The target is a cyclophilin TM1367-like domain-containing protein from Archaea.

Target sequence: MTGLRVHVGDEALTAAWVEGAPETRAALDAALPLSGDAHRWGDELYVDVPVAVGPEDASASVPVGAVAYWPAGPALCLFWGPTPASSGQEPRAASPVTLVGRLDDPDALAALDPPGGVSVRVERRD

Starting nanobody, numbered sequentially along its chain: DVQLVESGGGSVQAGGSLRLSCAASGRTSGIFLMAWFRQAPGKEREFVVAINLRVGITSYADSVKGRFTISVDNAKDTVYLQMNSLKPEDTAVYYCAALWLDAETHNITQYWGLGTQVTVSS

Modelled complex:
């Protein structure tokens, strides 16, 4: 698996899978393509996914550009900056998430500043 | 708006049990997730457990798995936290939180209770 193509509205973004969380990555890959209307929470979007796995090395703190699985949703999340749960500039989820990928260019998502309700589609890159 | 009121805190010896309640009131139909967090003196608030009210999925912090159980009474808009095998390390103020979804805007709002003290003595 090389990576993901993430469509946010009319913009196409790319992401790479991380090395960890093999069980979660496999479950998400098996469910691709994924799509839905996203919910916005600070500098985070998430879309519901039909994937039910437990947390896998989960943390509430994630790096800028994180693509993460949220077991409590269940949902796939995109982070590009602080959320209402953050105490500084680092992205922070409302509850622990499993990091599964990194956006290649999170600044593109930040510049887009997508509203809640934006259409998100995630598919395999190649 | 939404208001969250915790109850059931208190003092207990190590190995004992307590049951916390969180009653939600106000515009509760938008709540899709309820959670417990805790904060010990001098530490940052940490996640304990969450339940997604739409699908019933629960998620526990590793430190409480097997000892704590979250449950819901939908008729009363109340969630409970059953805490068993309590340890001194569980001493904290326990806060209820809720995530509220605005169906029109797809925006999320987080609400917090005022907290209830749990003290576990050795």
């Amino acid at each position: 698996m090389t990576g993901l193509r993430v469509h946010v509205g009319d913009e196409a973004l790319t992401a790479a899978w991380v090395e960890g969380a093999p069980e979660t990555r496999a479950a998400l890959d098996a469910a691709l393509p994924l799509s839905g209307d996203a919910h916005r929470w600070g500098d985070e979007l998430y879309v519901d996914v039909p994937v039910a796995v437990g947390p896998e090395d989960a943390s509430a703190s994630v790096p800028v550009g994180a693509v993460a699985y949220w077991p409590a949703g269940p949902a796939l999340c995109l982070f590009w900056g602080p959320t209402p749960a953050s105490s500084g500039q680092e992205p922070r989820a409302a509850s622990p998430v499993t990091l599964v990928g990194r956006l290649d260019d999170p600044d593109a998502l930040a510049a887009l500043d997508p509203p809640g309700g934006v259409s998100v589609r995630v598919e395999r890159r190649d | 708006d939404v208001q969250l009121v915790e109850s059931g805190g208190g003092s207990v010896q190590a190995g004992g049990s307590l049951r916390l309640s969180c009653a939600a009131s106000g515009r509760t139909s938008g709540i899709f997730l309820m959670a417990w967090f805790r904060q010990a003196p001098g530490k940052e608030r940490e996640f304990v457990v969450a339940i997604n009210l739409r699908v019933g999925i629960t998620s526990y912090a590793d430190s409480v798995k097997g000892r704590f159980t979250i449950s819901v009474d939908n008729a009363k808009d109340t969630v409970y936290l059953q805490m068993n095998s309590l340890k001194p390390e569980d001493t904290a103020v326990y806060y209820c939180a809720a995530l509220w979804l605005d169906a029109e805007t797809h925006n999320i709002t987080q609400y917090w209770g005022l907290g209830t003290q749990v003290t576990v003595s050795s």

Every structure and outcome here comes from computation, not from measurement.

## Design 1: I57Y

The nanobody's I57, in CDR2, rests against target P74. Replacing it with tyrosine is predicted to weaken binding. No reliable pose emerges, so we can only infer that the ring is too bulky here.

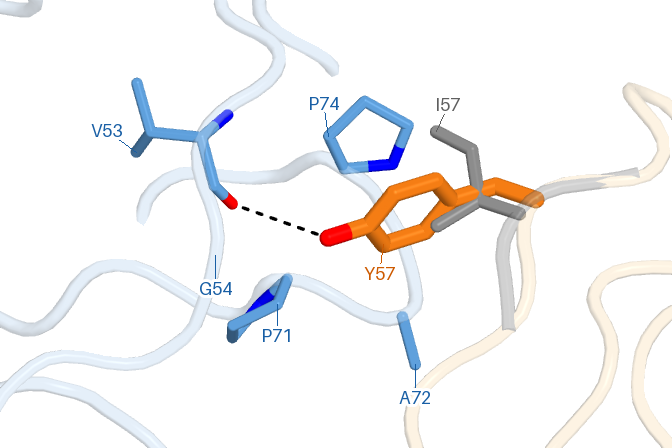
I57Y near target P71, A72 and P74, with the old side chain gray, the new one orange and target residues blue. Throughout, dashed lines are the polar contacts of just the one model drawn; the text counts only contacts that most of the models share.

## Design 2: H106Y

Tyrosine replaces CDR3's H106, which hydrogen-bonds to target H39, lies against H39, G116 and G117, and pairs backbones with R40. Predicted affinity decreases. The binding geometry is uncertain, but tyrosine may not reproduce histidine's combination of fit and hydrogen bonding.

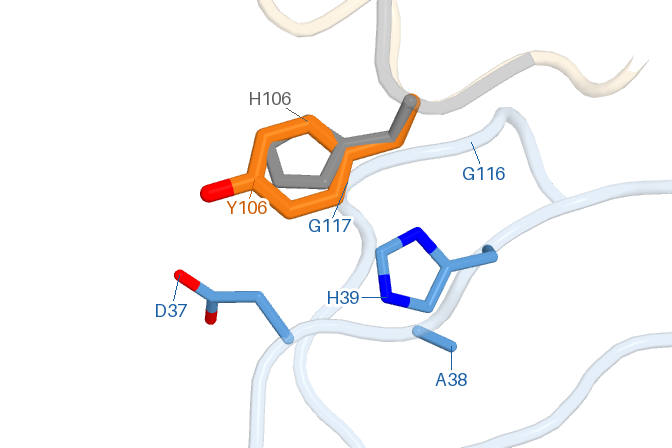
H106Y beside target H39, G116 and G117.

## Design 3: Q110K

Q110 in CDR3, which leans on target W41, becomes lysine. This replacement is predicted to be strongly deleterious. The complex cannot be modelled with confidence, though a plausible cost is bringing a charge onto a largely nonpolar patch.

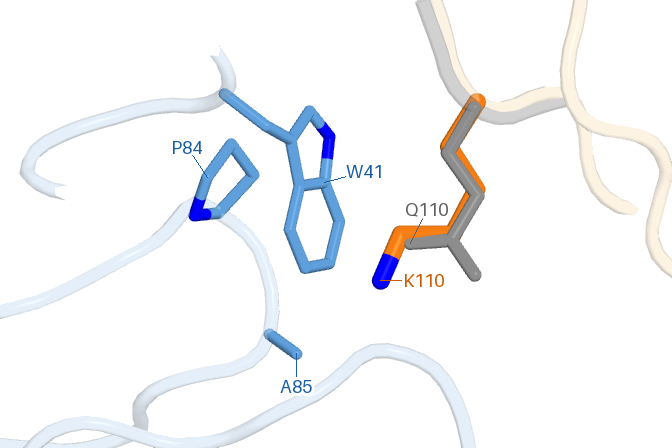
Q110K overlaid on the parent's pose, with target W41, P84 and A85.

## Design 4: F32W

F32 in CDR1 contacts target W70, and this design enlarges it to tryptophan. Predicted affinity decreases sharply. Without a trustworthy pose, crowding by the larger ring remains a guess.

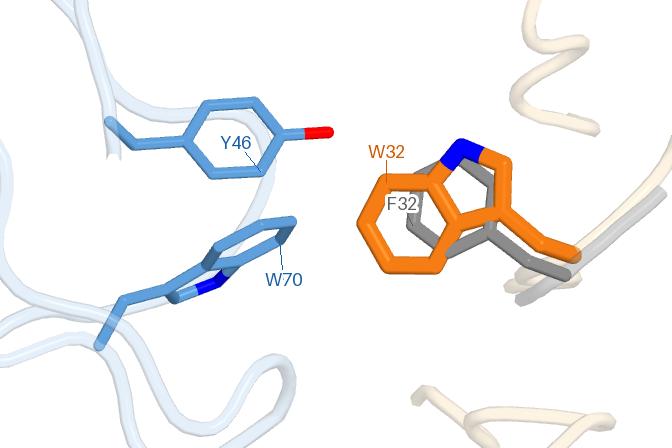
F32W with target Y46 and W70.

## Design 5: L101F

Phenylalanine takes the place of L101, a CDR3 residue lying against target H39. The replacement is predicted to weaken binding. The nanobody's placement is unclear, but a rigid aromatic ring may fit poorly where leucine sits.

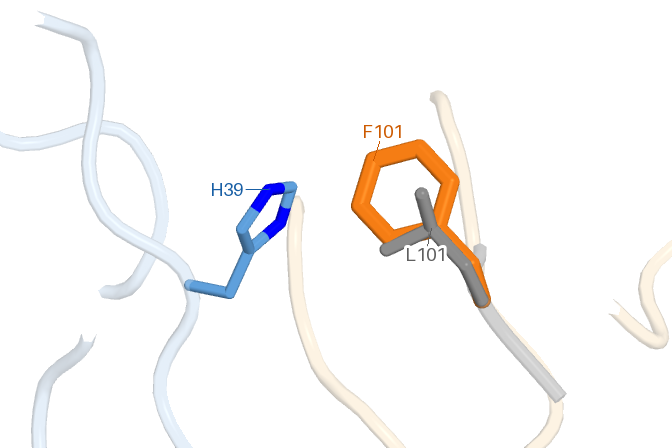
L101F next to target H39.

## Design 6: I57A

This time the binder's I57, the neighbor of target P74, shrinks to alanine. The change is predicted to be deleterious. Again there is no dependable pose, but alanine and tyrosine together suggest a preference for a medium-sized side chain.

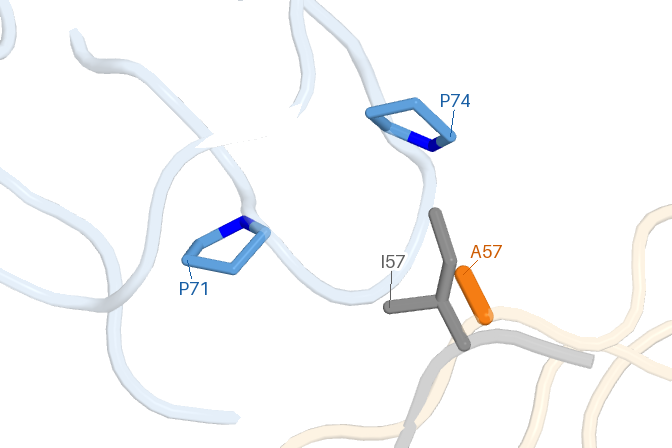
I57A near target P71 and P74.

## Design 7: I108V

CDR3's I108 touches target H39, W41 and Y46 and hydrogen-bonds to R40, backbone to backbone. Trimming it to valine is predicted to strengthen binding, and this design becomes the parent sequence.

V108 keeps the backbone pairing and the packing on W41 and Y46. The H39 contact goes, as does a hydrogen bond from binder R54 to the backbone of target G73. These losses do not explain the gain; perhaps valine simply fits with less strain.

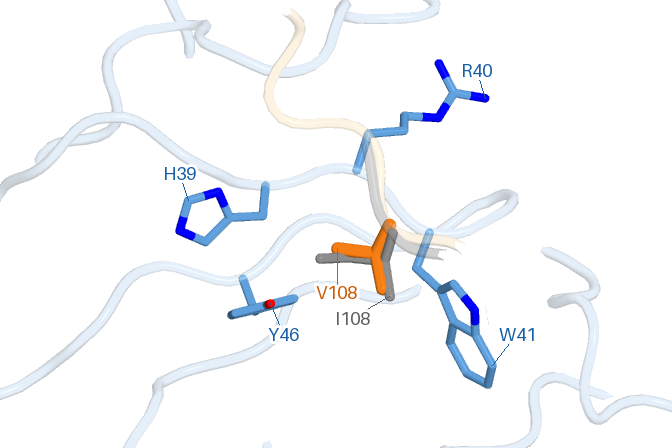
I108V among target H39, R40, W41 and Y46.

## Design 8: S59G

S59 in CDR2 only grazes target P71 and A72. With glycine in its place, predicted affinity decreases. G59 makes no lasting contact with the target, and its flexibility may also loosen the nanobody's backbone.

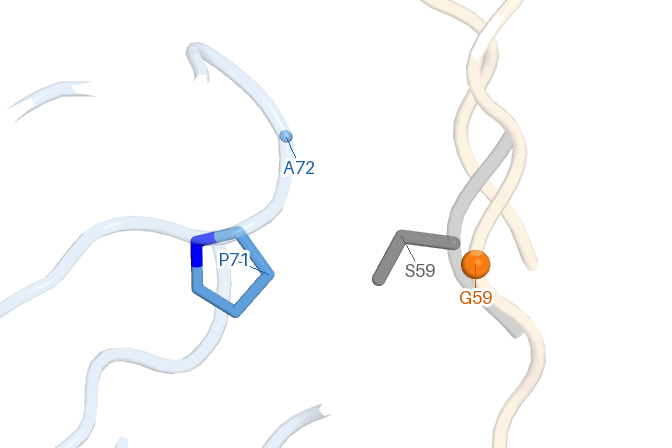
S59G beside target P71 and A72.

## Design 9: S59E

The same serine, at the edge of target P71 and A72, now becomes glutamate. Predicted affinity increases substantially, and S59E joins I108V in the parent sequence. E59 packs against both target residues. With no salt bridge evident, reach probably matters more than charge, which also fits the glycine result.

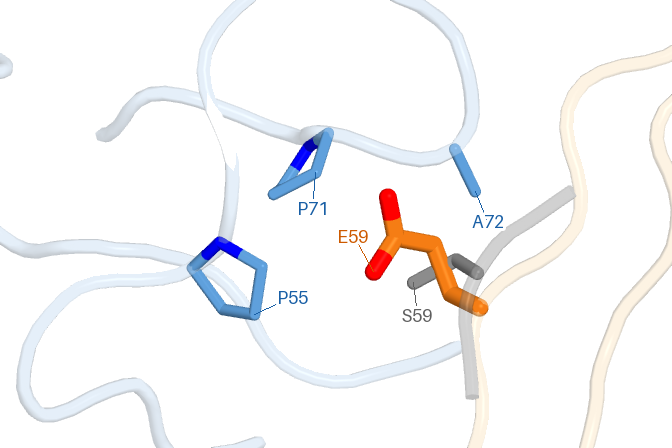
S59E with target P55, P71 and A72.

## Design 10: N107H

Histidine replaces N107, a CDR3 residue in light contact with target R40 and G116. The change is predicted to be neutral, so the parent sequence keeps asparagine. H107 does settle against R40, but that contact apparently adds little.

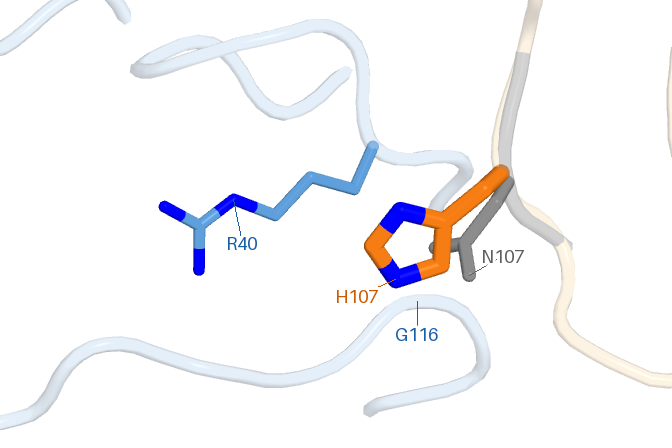
N107H near target R40 and G116.

## Design 11: T105A

T105 in CDR3 brushes target G116 and G117. Swapping it for alanine is predicted to weaken binding. A105 retains only a faint contact with G116. So small a difference explains little, and threonine may instead help shape the loop.

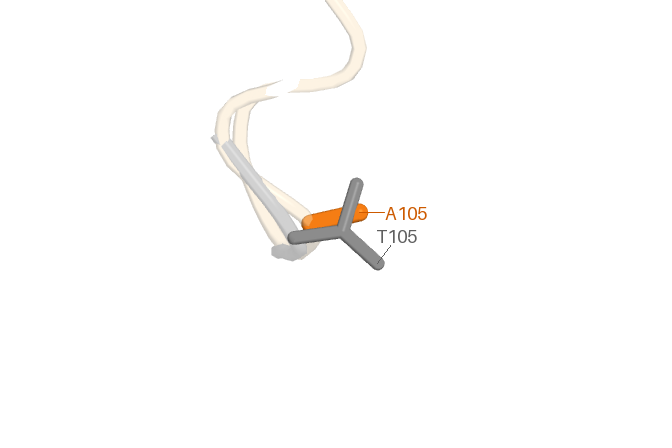
T105A, with no target residue close enough to draw.

## Design 12: Q110M

The binder's Q110, resting on target W41, becomes methionine. This replacement is predicted to be beneficial and enters the parent sequence. M110 keeps W41 and extends to target P84 and A85. Taken with the lysine result, this suggests that the patch prefers a long, uncharged, hydrophobic side chain.

Contacts shift elsewhere too. Binder E59 trades target P71 for P55, while binder F32 and I57 stop packing against target W70 and P74, respectively.

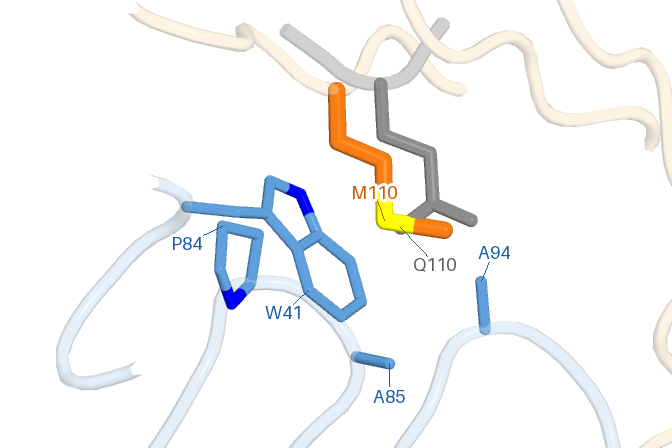
Q110M among target W41, P84, A85 and A94.

## Design 13: F32K

Lysine replaces the binder's F32, which now only skims target Y46 and W70. Predicted affinity decreases steeply. K32 finds no stable partner on the target, binder E59 loses target P55, and binder M110 loses target A85. These distant changes suggest that phenylalanine helps position the binding loops.

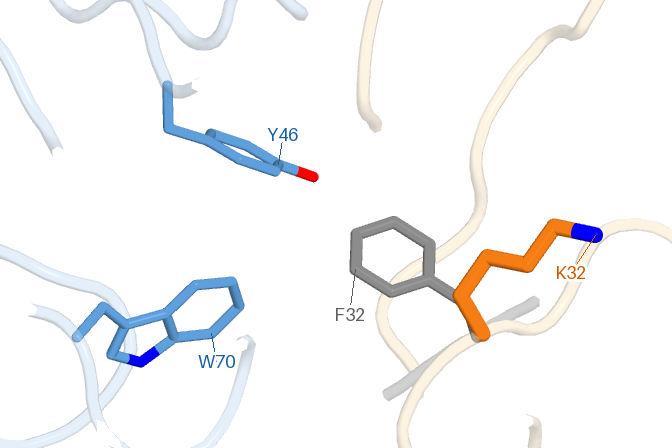
F32K near target Y46 and W70.

## Design 14: L101I

The binder's L101, still against target H39, becomes its isomer isoleucine. Predicted affinity is essentially unchanged, and leucine stays. I101 preserves the H39 contact, while binder L99 gains one with target A94. Either aliphatic shape seems to fit where phenylalanine does not.

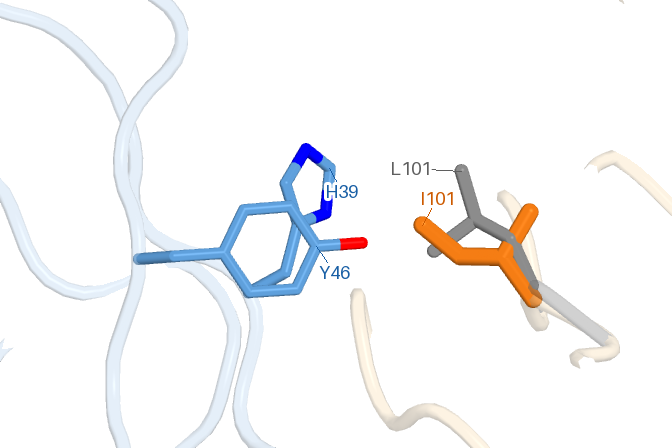
L101I with target H39 and Y46.

## Design 15: H106T

Threonine replaces the binder's H106, which hydrogen-bonds with target H39 and R40 and covers G116 and G117. The replacement is predicted to be deleterious.

T106 hydrogen-bonds to H39 through its own backbone and to the backbone of G117, which it also touches. Binder N107 gains a hydrogen bond to target G116's backbone, and binder L99 meets target A94. These additions apparently cannot repay the lost R40 pairing and the lost packing on H39 and G116.

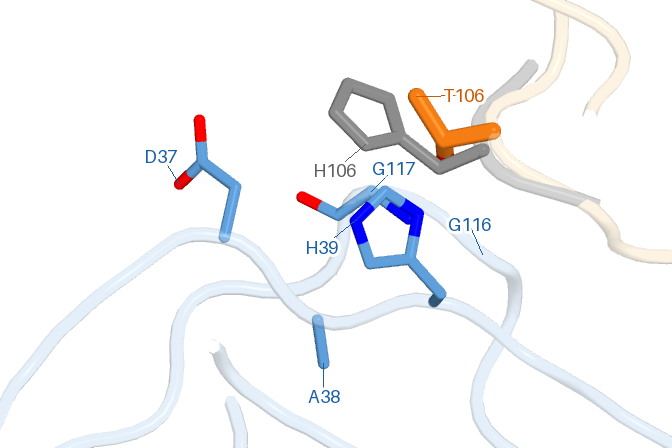
H106T beside target H39, G116 and G117.

## Design 16: L99V

In the parent sequence, CDR3's L99 sits against target W41. Shortening it to valine is predicted to weaken binding greatly. V99 scarcely reaches W41 or A94, although binder F32 and V108 gain packing on target W70 and R40, respectively. Leucine's length is probably needed to fill this space.

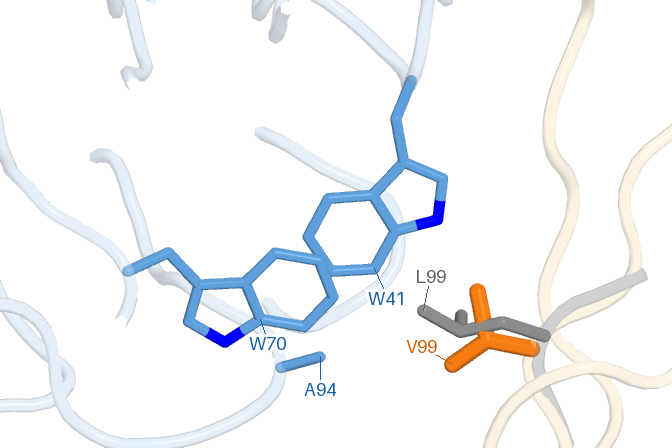
L99V near target W41, W70 and A94.

## What this target wants from a binder

The best design is design 12, which carries S59E, I108V and Q110M and is predicted to bind much more strongly than the starting nanobody.

Final sequence: DVQLVESGGGSVQAGGSLRLSCAASGRTSGIFLMAWFRQAPGKEREFVVAINLRVGITEYADSVKGRFTISVDNAKDTVYLQMNSLKPEDTAVYYCAALWLDAETHNVTMYWGLGTQVTVSS

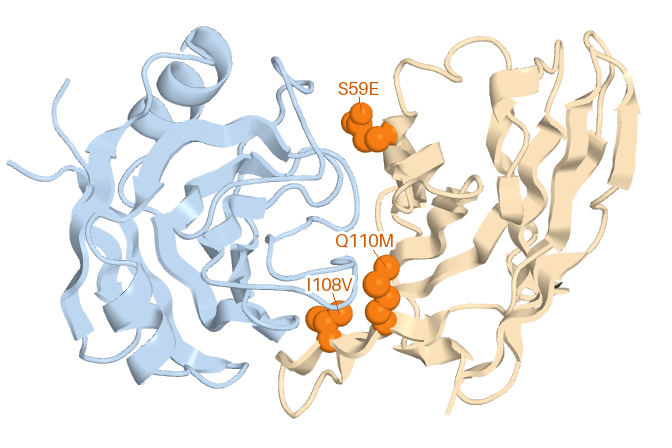
The final complex, with the target pale blue, the binder pale orange, and the S59E, I108V and Q110M side chains as orange spheres.

In this confidently modelled complex, CDR3 grips the target strand from H39 to W41, with binder H106 and V108 pairing backbones with R40. The predictions favor histidine at 106 and well-sized nonpolar residues around it: leucine at 99, leucine or isoleucine at 101, valine at 108 and methionine at 110.

In CDR2, they favor isoleucine at 57, now against target A72, and glutamate's reach at 59. Several contacts are untested by replacement. Binder N52 hydrogen-bonds to the backbone of target A72 and G73, while binder R54 again bonds to G73 and forms a salt bridge with D48. Beyond CDR2, binder L33 meets target W70, binder F47 covers target A94 to P96, and binder E44 forms a salt bridge with target R92 despite the like charge of nearby E90.

The predictions argue against tyrosine at binder positions 57 and 106, phenylalanine at 101, lysine at 110, and smaller side chains at 57, 59, 99, 105 and 106. They also favor keeping F32 over tryptophan or lysine, even though it ends up with little direct contact with the target.